# Editing a nanobody against a RelE/ParE family toxin

The target is a type II toxin-antitoxin system RelE/ParE family toxin from Thomasclavelia ramosa.

Target sequence: MYMEESKYKVVITDQANEDIENILDYIDRNFYNPDINEKLVSMLETQVKTLSLFPEINRVRLVRKERDIRVAMLMNYLICYYIDYEKNTVNIIRVFHELEDYEYKLVVH

Starting nanobody sequence: EVQLQASGGGFVQPGGSLRLSCAASGSTSGIYRIGWFRQAPGKEREFVSAIDLGSSGTSYYADSVKGRFTISRDNSKNTVYLQMNSLRAEDTATYYCAPAFSDSGDDGSVYWGQGTQVTVSS

A model of the two together, with the target as the first chain:
């Protein structure tokens, strides 16, 4: 009888939101095609849904401050996140361009 | 240990239909959800649909497939199906199925298997 549907809440940190805003601003300034931003936002929403249902779909890539950091790909961008199993949250902490050295730049506070 | 095998792919014209199967063998203990994912060449794997295996049987769909795809299960055969209607060129991909486990304190490696190819071309 007891059957719990496990669904993680996705939390986007202030820094990750800033990363996303900067990416959207960059695209808006450089490509003159609002469809690109609309596609990016739609794909981000799909990734958030995926992570809420299957947070472990992307393997652990590195460890910072005892957090297992996983990376989801989104177009030319990397969504860095970790899972908090006590709170049932997926914490998106950064979004980098794929050409950035995210291993060097990633800091977990 | 569970093994998930996806099958049923093929070639279809736009507007056509296919039904994919995800058959489970081995122990399904602890699996609470089975999902379909797809990966087109040069793209990352993306979520397509999922179904909860509990009493509710809740179904989930990516926005790009809502209204066109239907997920279902047959508990007597340990099989989950993905009925794909109104197929479009952008649905061309290798399709995979994967489990979600209720005891998720593990490192979380997902075994994807070989998948099944769906090609939608005129």
């Amino acid at each position: 009888m007891y059957m719990e549907e496990s669904k993680y809440k996705v939390v986007i940190t202030d820094q990750a939101n800033e990363d996303i805003e900067n990416i959207l601003d960059y695209i808006d300034r450089n490509f003159y095609n609002p469809d690109i931003n609309e596609k990016l936002v739609s794909m981000l929403e799909t990734q958030v849904k995926t992570l809420s249902l299957f947070p472990e779909i992307n393997r652990v890539r590195l460890v910072r401050k005892e957090r297992d950091i996983r990376v989801a790909m989104l177009m030319n961008y990397l969504i860095c996140y970790y899972i908090d199993y006590e709170k049932n949250t997926v914490n998106i902490i950064r979004v980098f361009h794929e050409l950035e050295d995210y291993e060097y730049k990633l800091v977990v506070h | 240990e569970v093994q998930l095998q996806a099958s049923g792919g093929g070639f279809v014209q736009p507007g056509g239909s296919l039904r994919l199967s995800c058959a489970a063998s081995g122990s399904t203990s602890g699996i609470y959800r089975i999902g379909w994912f797809r990966q087109a060449p040069g793209k990352e794997r993306e979520f397509v649909s999922a179904i909860d295996l509990g009493s509710s049987g809740t179904s989930y769909y990516a926005d790009s497939v809502k209204g066109r795809f239907t997920i279902s299960r047959d508990n007597s055969k340990n099989t989950v199906y993905l009925q794909m209607n109104s197929l479009r060129a952008e649905d061309t991909a290798t399709y995979y199925c994967a489990p979600a486990f209720s005891d998720s304190g593990d490192d979380g490696s997902v075994y994807w298997g070989q998948g099944t190819q769906v090609t939608v071309s005129s």

Every structure and every change in binding described here is a computational prediction, unconfirmed by measurement.

Candidate 1. The binder edits are Y to W at position 32 in CDR1, S to A at 56 in CDR2 and S to V at 104 in CDR3. Y32 hydrogen-bonds to the backbone of target S6, S56 grazes target E5, and S104 rests on target Y85. Together these edits are predicted to strongly disfavor binding. No reliable pose emerges to show why, and the starting sequence remains our working design.

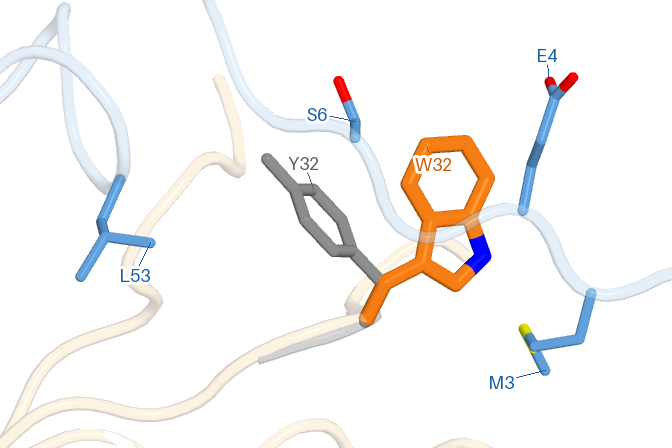
Y to W at position 32 near target M3, E4, S6 and L53, with the old side chain gray, the new one orange and target residues blue. The close-ups each come from a single predicted structure, whose polar contacts are dashed; a bond that most other predictions lack is treated as absent in the text.

Candidate 2. Next come A to L at position 50 and T to A at 58, in CDR2, with A to S at 100 in CDR3. Both original alanines sit against target F54, while T58 has no steady partner. Adding these edits should make binding weaker. The pose is uncertain, but leucine may crowd the aromatic ring, or serine may be too polar for it.

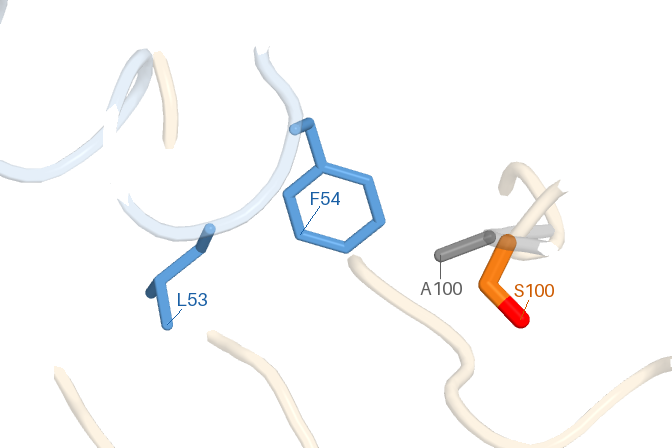
A to S at position 100, with target L53 and F54.

Candidate 3. We try Y to E at position 32, R to Q at 33 and D to F at 107. Next to Y32's contact with target S6, R33 lies against target L53 and F54 and hydrogen-bonds to that leucine's backbone. D107's backbone bonds to target R70. Relative to the working design, the predicted interaction is much weaker. The new contacts are unresolved, though glutamine may lack arginine's reach.

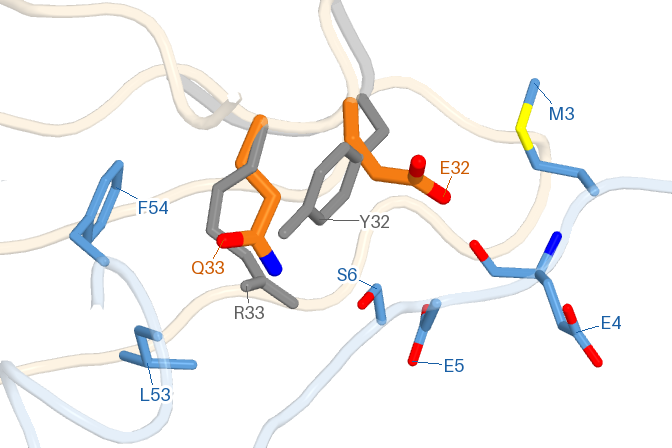
R to Q at position 33 and Y to E at 32, with target E5, S6, L53 and F54.

Candidate 4. This one has Y to D at position 32, T to L at 58 and G to L at 105. Of the old residues, only Y32 has a steady partner, target S6. In this variant, the binder's modelled hold is weaker. Without a dependable pose, we can only suggest that aspartate sacrifices aromatic packing and adds negative charge near the target's acidic N-terminal segment.

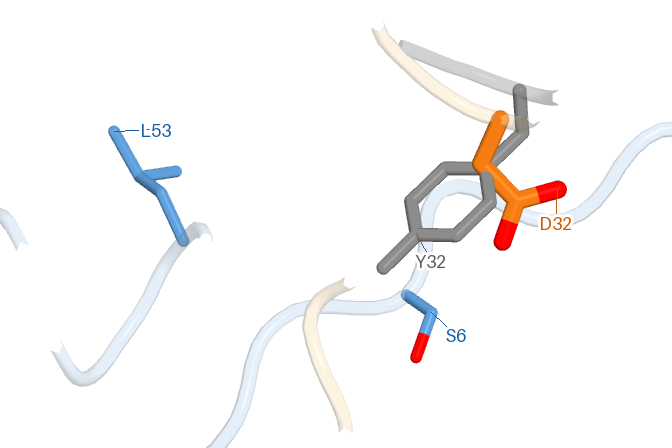
Y to D at position 32, with target S6 and L53.

Candidate 5. Both edits are in CDR3: A to F at position 98 and S to G at 109. A98 just reaches target F54, and S109 makes no lasting contact. The pair is predicted to favor binding and joins the working design. F98 settles against target F54 and I57, while the binder's framework F37 gains contact with target T50. Better coverage of this hydrophobic patch is a plausible reason, although the glycine may also contribute.

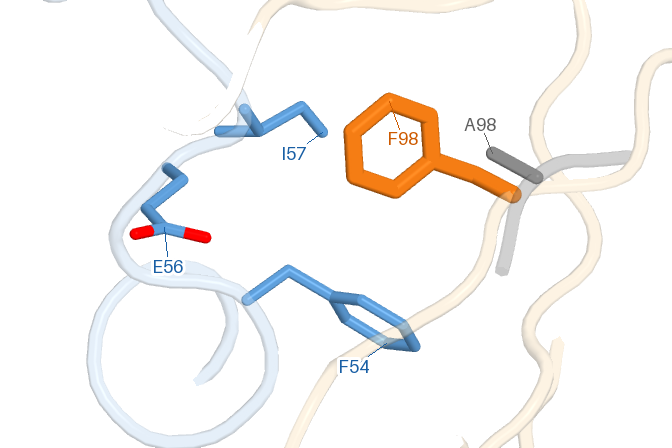
A to F at position 98, with target F54, E56 and I57.

Candidate 6. In CDR1 we have R to V at position 33 and I to M at 34. R33 now bonds to the backbones of target E5 and L53 and still lies against target F54, which I34 brushes. Adding these edits should make binding much weaker. No pose is trustworthy, but valine's side chain cannot donate hydrogen bonds, which may be part of the cost.

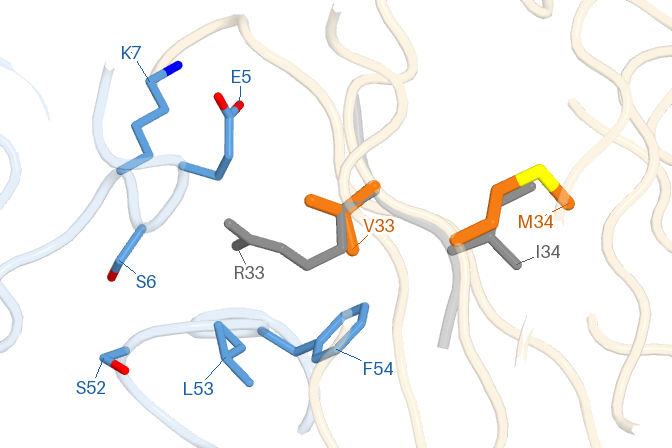
R to V at position 33 and I to M at 34, with target E5, L53 and F54.

Candidate 7. Here the edits are Y to R at position 32, R to L at 33 and T to S at 58. Y32 currently leans on target K7, R33 holds the backbone at target E5 and L53, and T58 skims target E5. The computed interaction is much weaker than the working design's. The pose is unsettled, but an arginine one position along apparently does not compensate for what is lost.

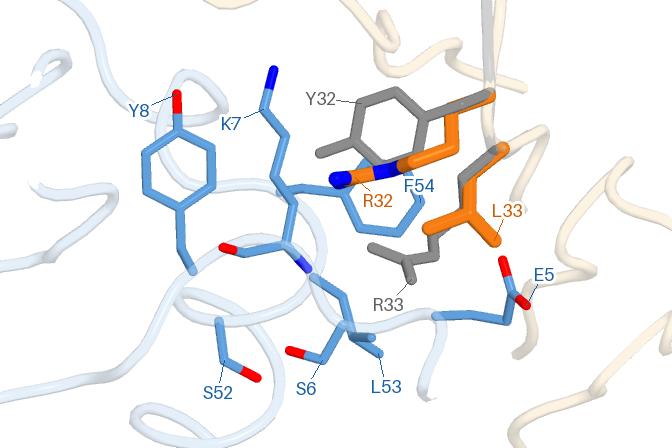
Y to R at position 32 and R to L at 33, with target E5, K7, L53 and F54.

Candidate 8. Each CDR receives an edit: G to P at position 35, S to R at 56 and S to W at 102. G35 grazes target F54, S56 hydrogen-bonds to target E5, and S102's backbone bonds to target K7. This variant's predicted hold is much weaker. Its placement is unclear; proline may distort the strand, or the larger side chains may not fit.

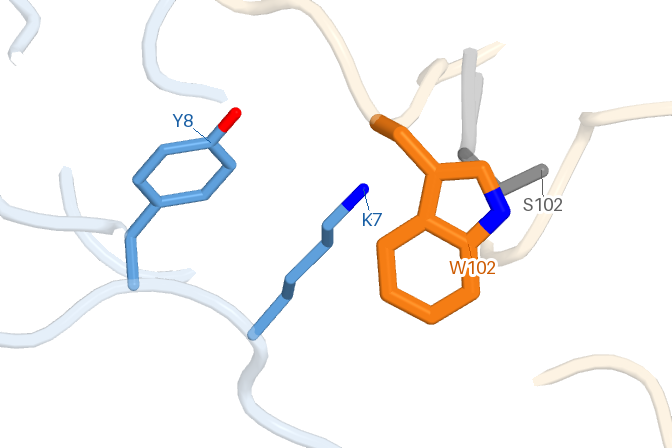
S to W at position 102, with target K7 and Y8.

Candidate 9. Now take S to Y at position 56, S to N at 104 and G to Y at 105. S56 bonds to target E5, while S104 and G105 lightly touch target Y85. These edits are predicted to disfavor binding. Y56 bonds to the backbone of target M1, N104 rests on target Y85, and Y105 finds no steady partner. The new contacts may not repay the lost bond to the glutamate.

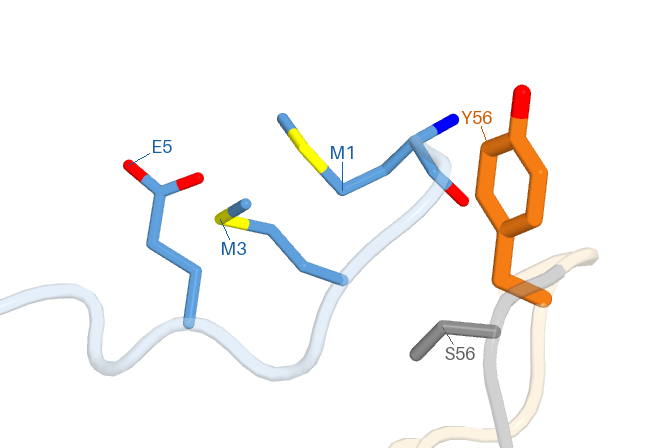
S to Y at position 56, with target M1, M3 and E5.

Candidate 10. Within CDR3 we try P to Q at position 99, S to E at 104 and G to V at 105. The old contacts are all faint: P99 with target F54, S104 with target E56 and Y85, and G105 with that same tyrosine. Adding these edits should make binding much weaker. There is no reliable pose, but losing proline may loosen the loop, and the new glutamate may repel target E56.

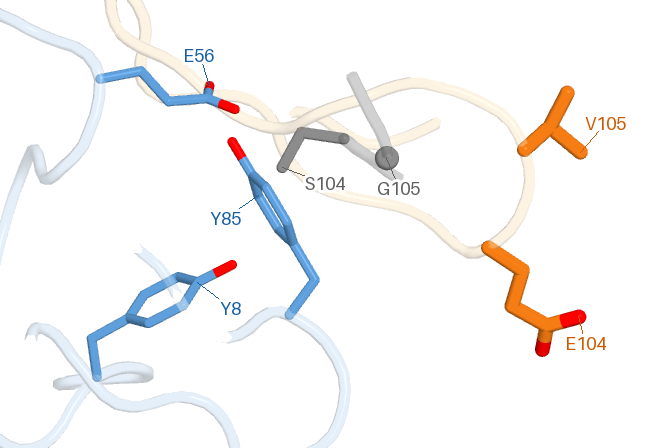
S to E at position 104 and G to V at 105, with target Y8, E56 and Y85.

Candidate 11. This candidate combines R to T at position 33, I to V at 34 and A to P at 100. All three old residues border target F54, and R33 also bonds to the target's backbone. Relative to the working design, the modelled interaction is much weaker. The geometry is uncertain, though threonine is probably too short to replace arginine, and proline could bend CDR3.

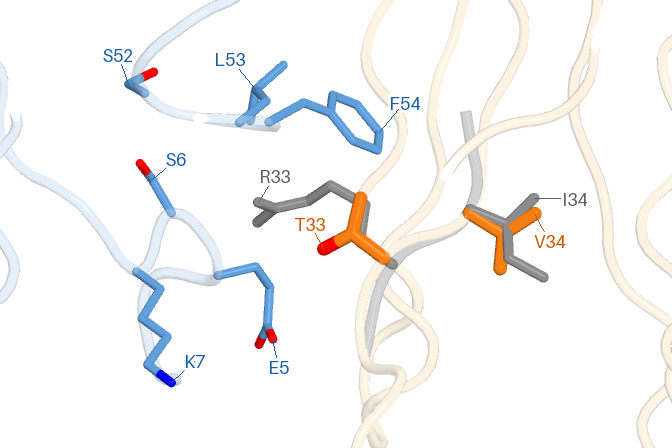
R to T at position 33 and I to V at 34, with target E5, L53 and F54.

Candidate 12. The edits are P to G at position 99 and D to N at 106. P99 brushes target F54, and D106 skims target E56, R70 and Y85. In this variant, the binder's expected hold is much weaker, and no dependable pose appears. Such faint contacts do not explain the drop; perhaps the proline sets the shape of CDR3.

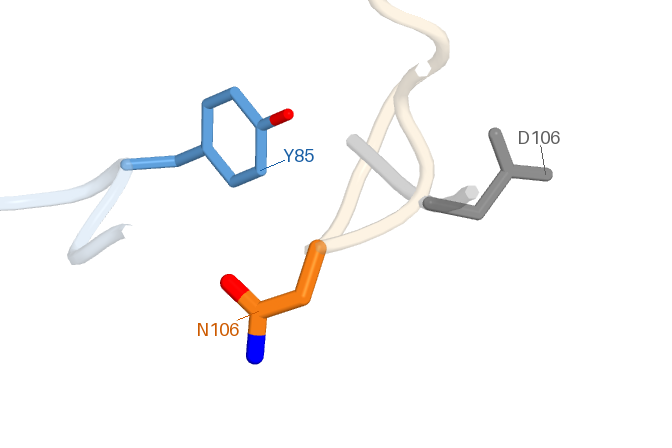
D to N at position 106, with target Y85.

Candidate 13. We turn to R to Y at position 33, D to T at 52 and S to G at 56. All three old residues meet target E5: R33 and S56 through hydrogen bonds, and D52 with its like charge close by. The combination is predicted to strongly disfavor binding. The pose is unresolved, but any relief from repulsion seems outweighed, possibly by the loss of those bonds.

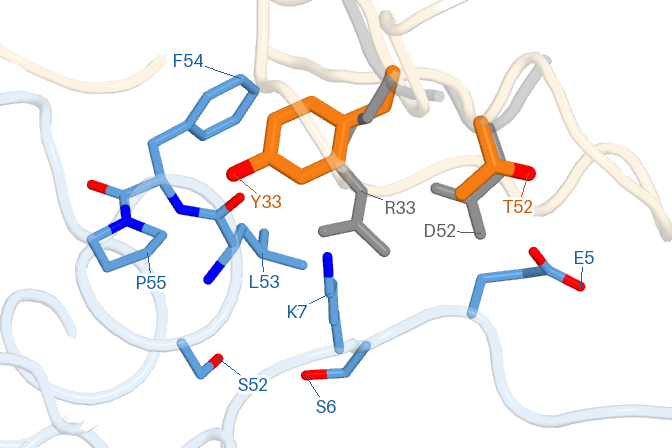
R to Y at position 33 and D to T at 52, with target E5, L53 and F54.

Candidate 14. Next are I to T at position 34, F back to A at 98 and D to R at 106. I34 grazes target F54, F98 covers target F54 and I57, and D106 lightly touches target E56, R70 and Y85. Adding these edits should make binding much tighter, and all three enter the working design. R106's backbone bonds to target R70, D107 pairs backbone to backbone with target V60, and Y32 lies against target E5 and S6. T34 and A98 only brush target F54, and binder E44 leaves target M73. Reversing the charge near target E56 may let CDR3 settle closer, though no edit is tested alone. F98 is evidently dispensable in this setting.

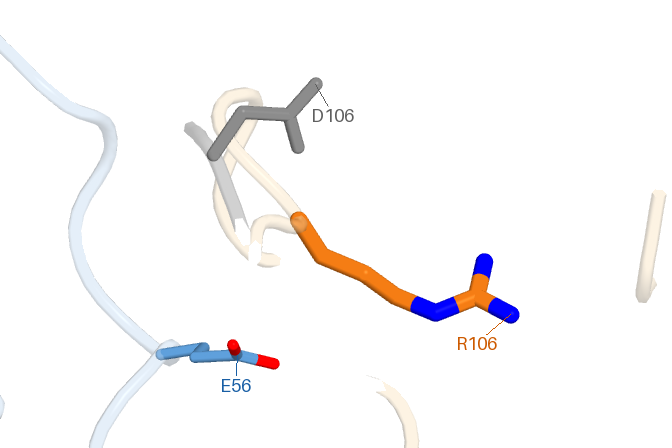
D to R at position 106, with target E56.

Candidate 15. We try S to P at position 56, G to R at 105 and G to A at 109. S56 bonds to target E5, G105 skims target E56 and Y85, and G109 lightly touches target E56 through R59. Relative to the working design, the predicted interaction is weaker. R105's backbone bonds to target E56 and R70, and R106 forms a salt bridge with target D68. However, P56 has no steady partner, and the backbone bonds from R106 to target R70 and from D107 to target V60 disappear. These losses may outweigh the salt bridge.

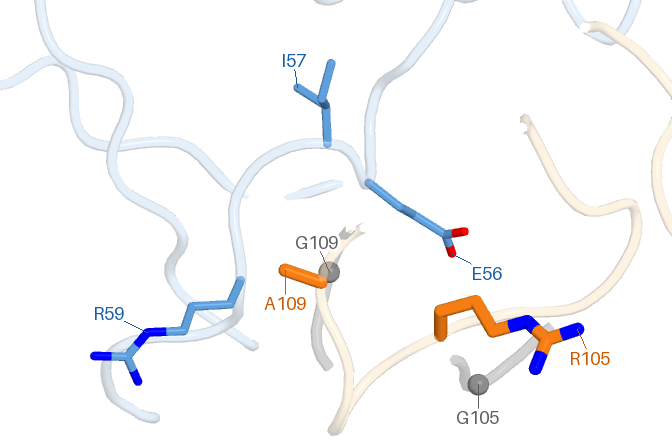
G to R at position 105 and G to A at 109, with target E56, I57 and R59.

Candidate 16. This one has F to Y at position 101, D to T at 103 and D to G at 107. F101 and D103 just reach target E56, while D107 pairs with target V60 and sits near the like charge of target D68. These edits are predicted to favor binding and are carried into the working design. G107 keeps the backbone bond, and Y101 and T103 remain marginal contacts. Removing negative charge beside an acidic surface is the likely benefit.

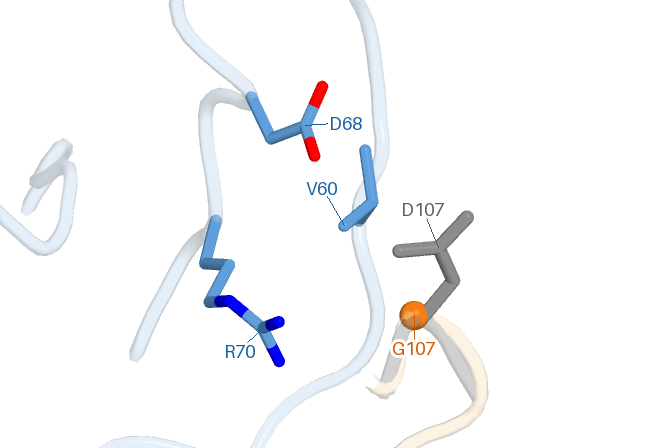
D to G at position 107, with target V60, D68 and R70.

Candidate 17. Here we have T to S at position 28 in CDR1, G to F at 105 and G to P at 107. T28 rests on target Y2. Through their backbones, G105 bonds to target E56 and Y85, and G107 to target V60. This variant's modelled hold is weaker. S28 keeps its contact, but F105 has no steady partner. P107 bonds to target R70 in place of R106, binder G108 takes over target V60, and binder V110 loses its backbone bond to target I57. The loop appears to slip into a less favorable register.

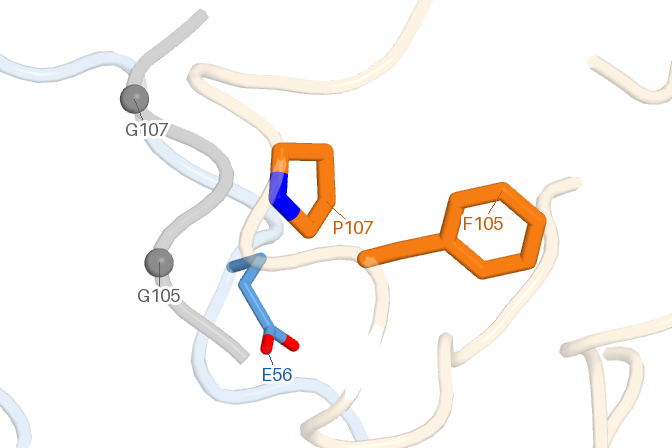
G to P at position 107 and G to F at 105, with target E56.

Candidate 18. The edits are Y to Q at position 32, G to R at 54 in CDR2 and S to Y at 56. Y32 lies across target M3, E5 and S6, G54 grazes target Y2 through E4, and S56 bonds to target E5. Together they are predicted to disfavor binding. Q32 bonds to the backbone of target S6, but R54 only brushes target Y2, and Y56 makes no lasting contact. Binder T28, I31 and L53 all lose their packing against target Y2, suggesting a poorer fit to the N-terminal segment.

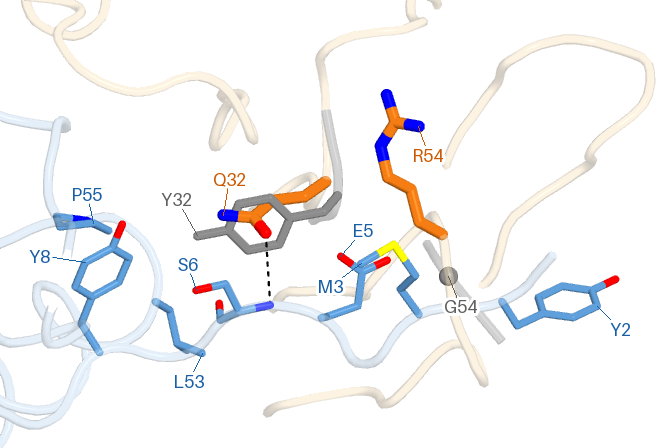
Y to Q at position 32 and G to R at 54, with target Y2, M3, E5 and S6.

The best design overall is candidate 16, predicted to bind much more tightly than the start. It carries I to T at position 34, F to Y at 101, D to T at 103, D to R at 106, D to G at 107 and S to G at 109.

Final sequence: EVQLQASGGGFVQPGGSLRLSCAASGSTSGIYRTGWFRQAPGKEREFVSAIDLGSSGTSYYADSVKGRFTISRDNSKNTVYLQMNSLRAEDTATYYCAPAYSTSGRGGGVYWGQGTQVTVSS

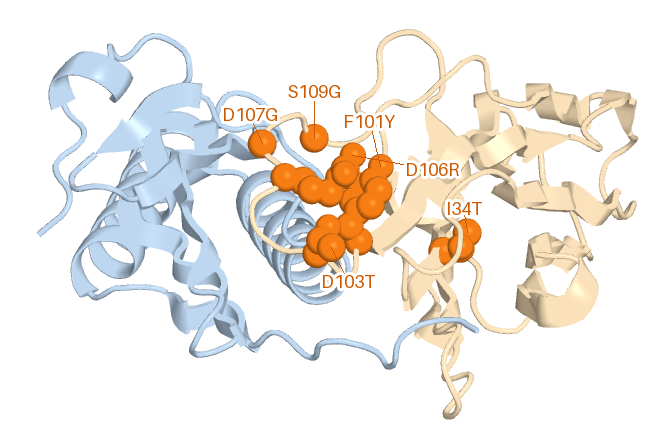
The whole final complex, with the target pale blue, the binder pale orange and side chains that differ from the start as orange spheres.

So what does this target want? The predictions favor covering its hydrophobic L53, F54 and I57 with the binder's framework aromatics F37, F47, Y60 and W112, together with V110, none of which is edited here. Small alanines at binder positions 50 and 100 complete that surface, and R33 supplies both packing and a hydrogen bond to the target's backbone. Every candidate replacing this arginine fares much worse, though always with other edits alongside.

Along the target's N-terminal segment, the predictions favor tyrosine at binder position 32, a small hydrogen-bonding serine at 56, and intact packing around target Y2. In CDR3, they favor proline at 99, glycines at 105, 107 and 109, arginine at 106, and less negative charge facing target E56 and D68. This loop binds largely through its backbone in the model, reaching target E56, I57, V60, R70 and Y85. The edits to avoid, judging from these combinations, put bulky or rigid residues in place of those glycines, or trade away the hydrogen bonds at binder positions 33 and 56.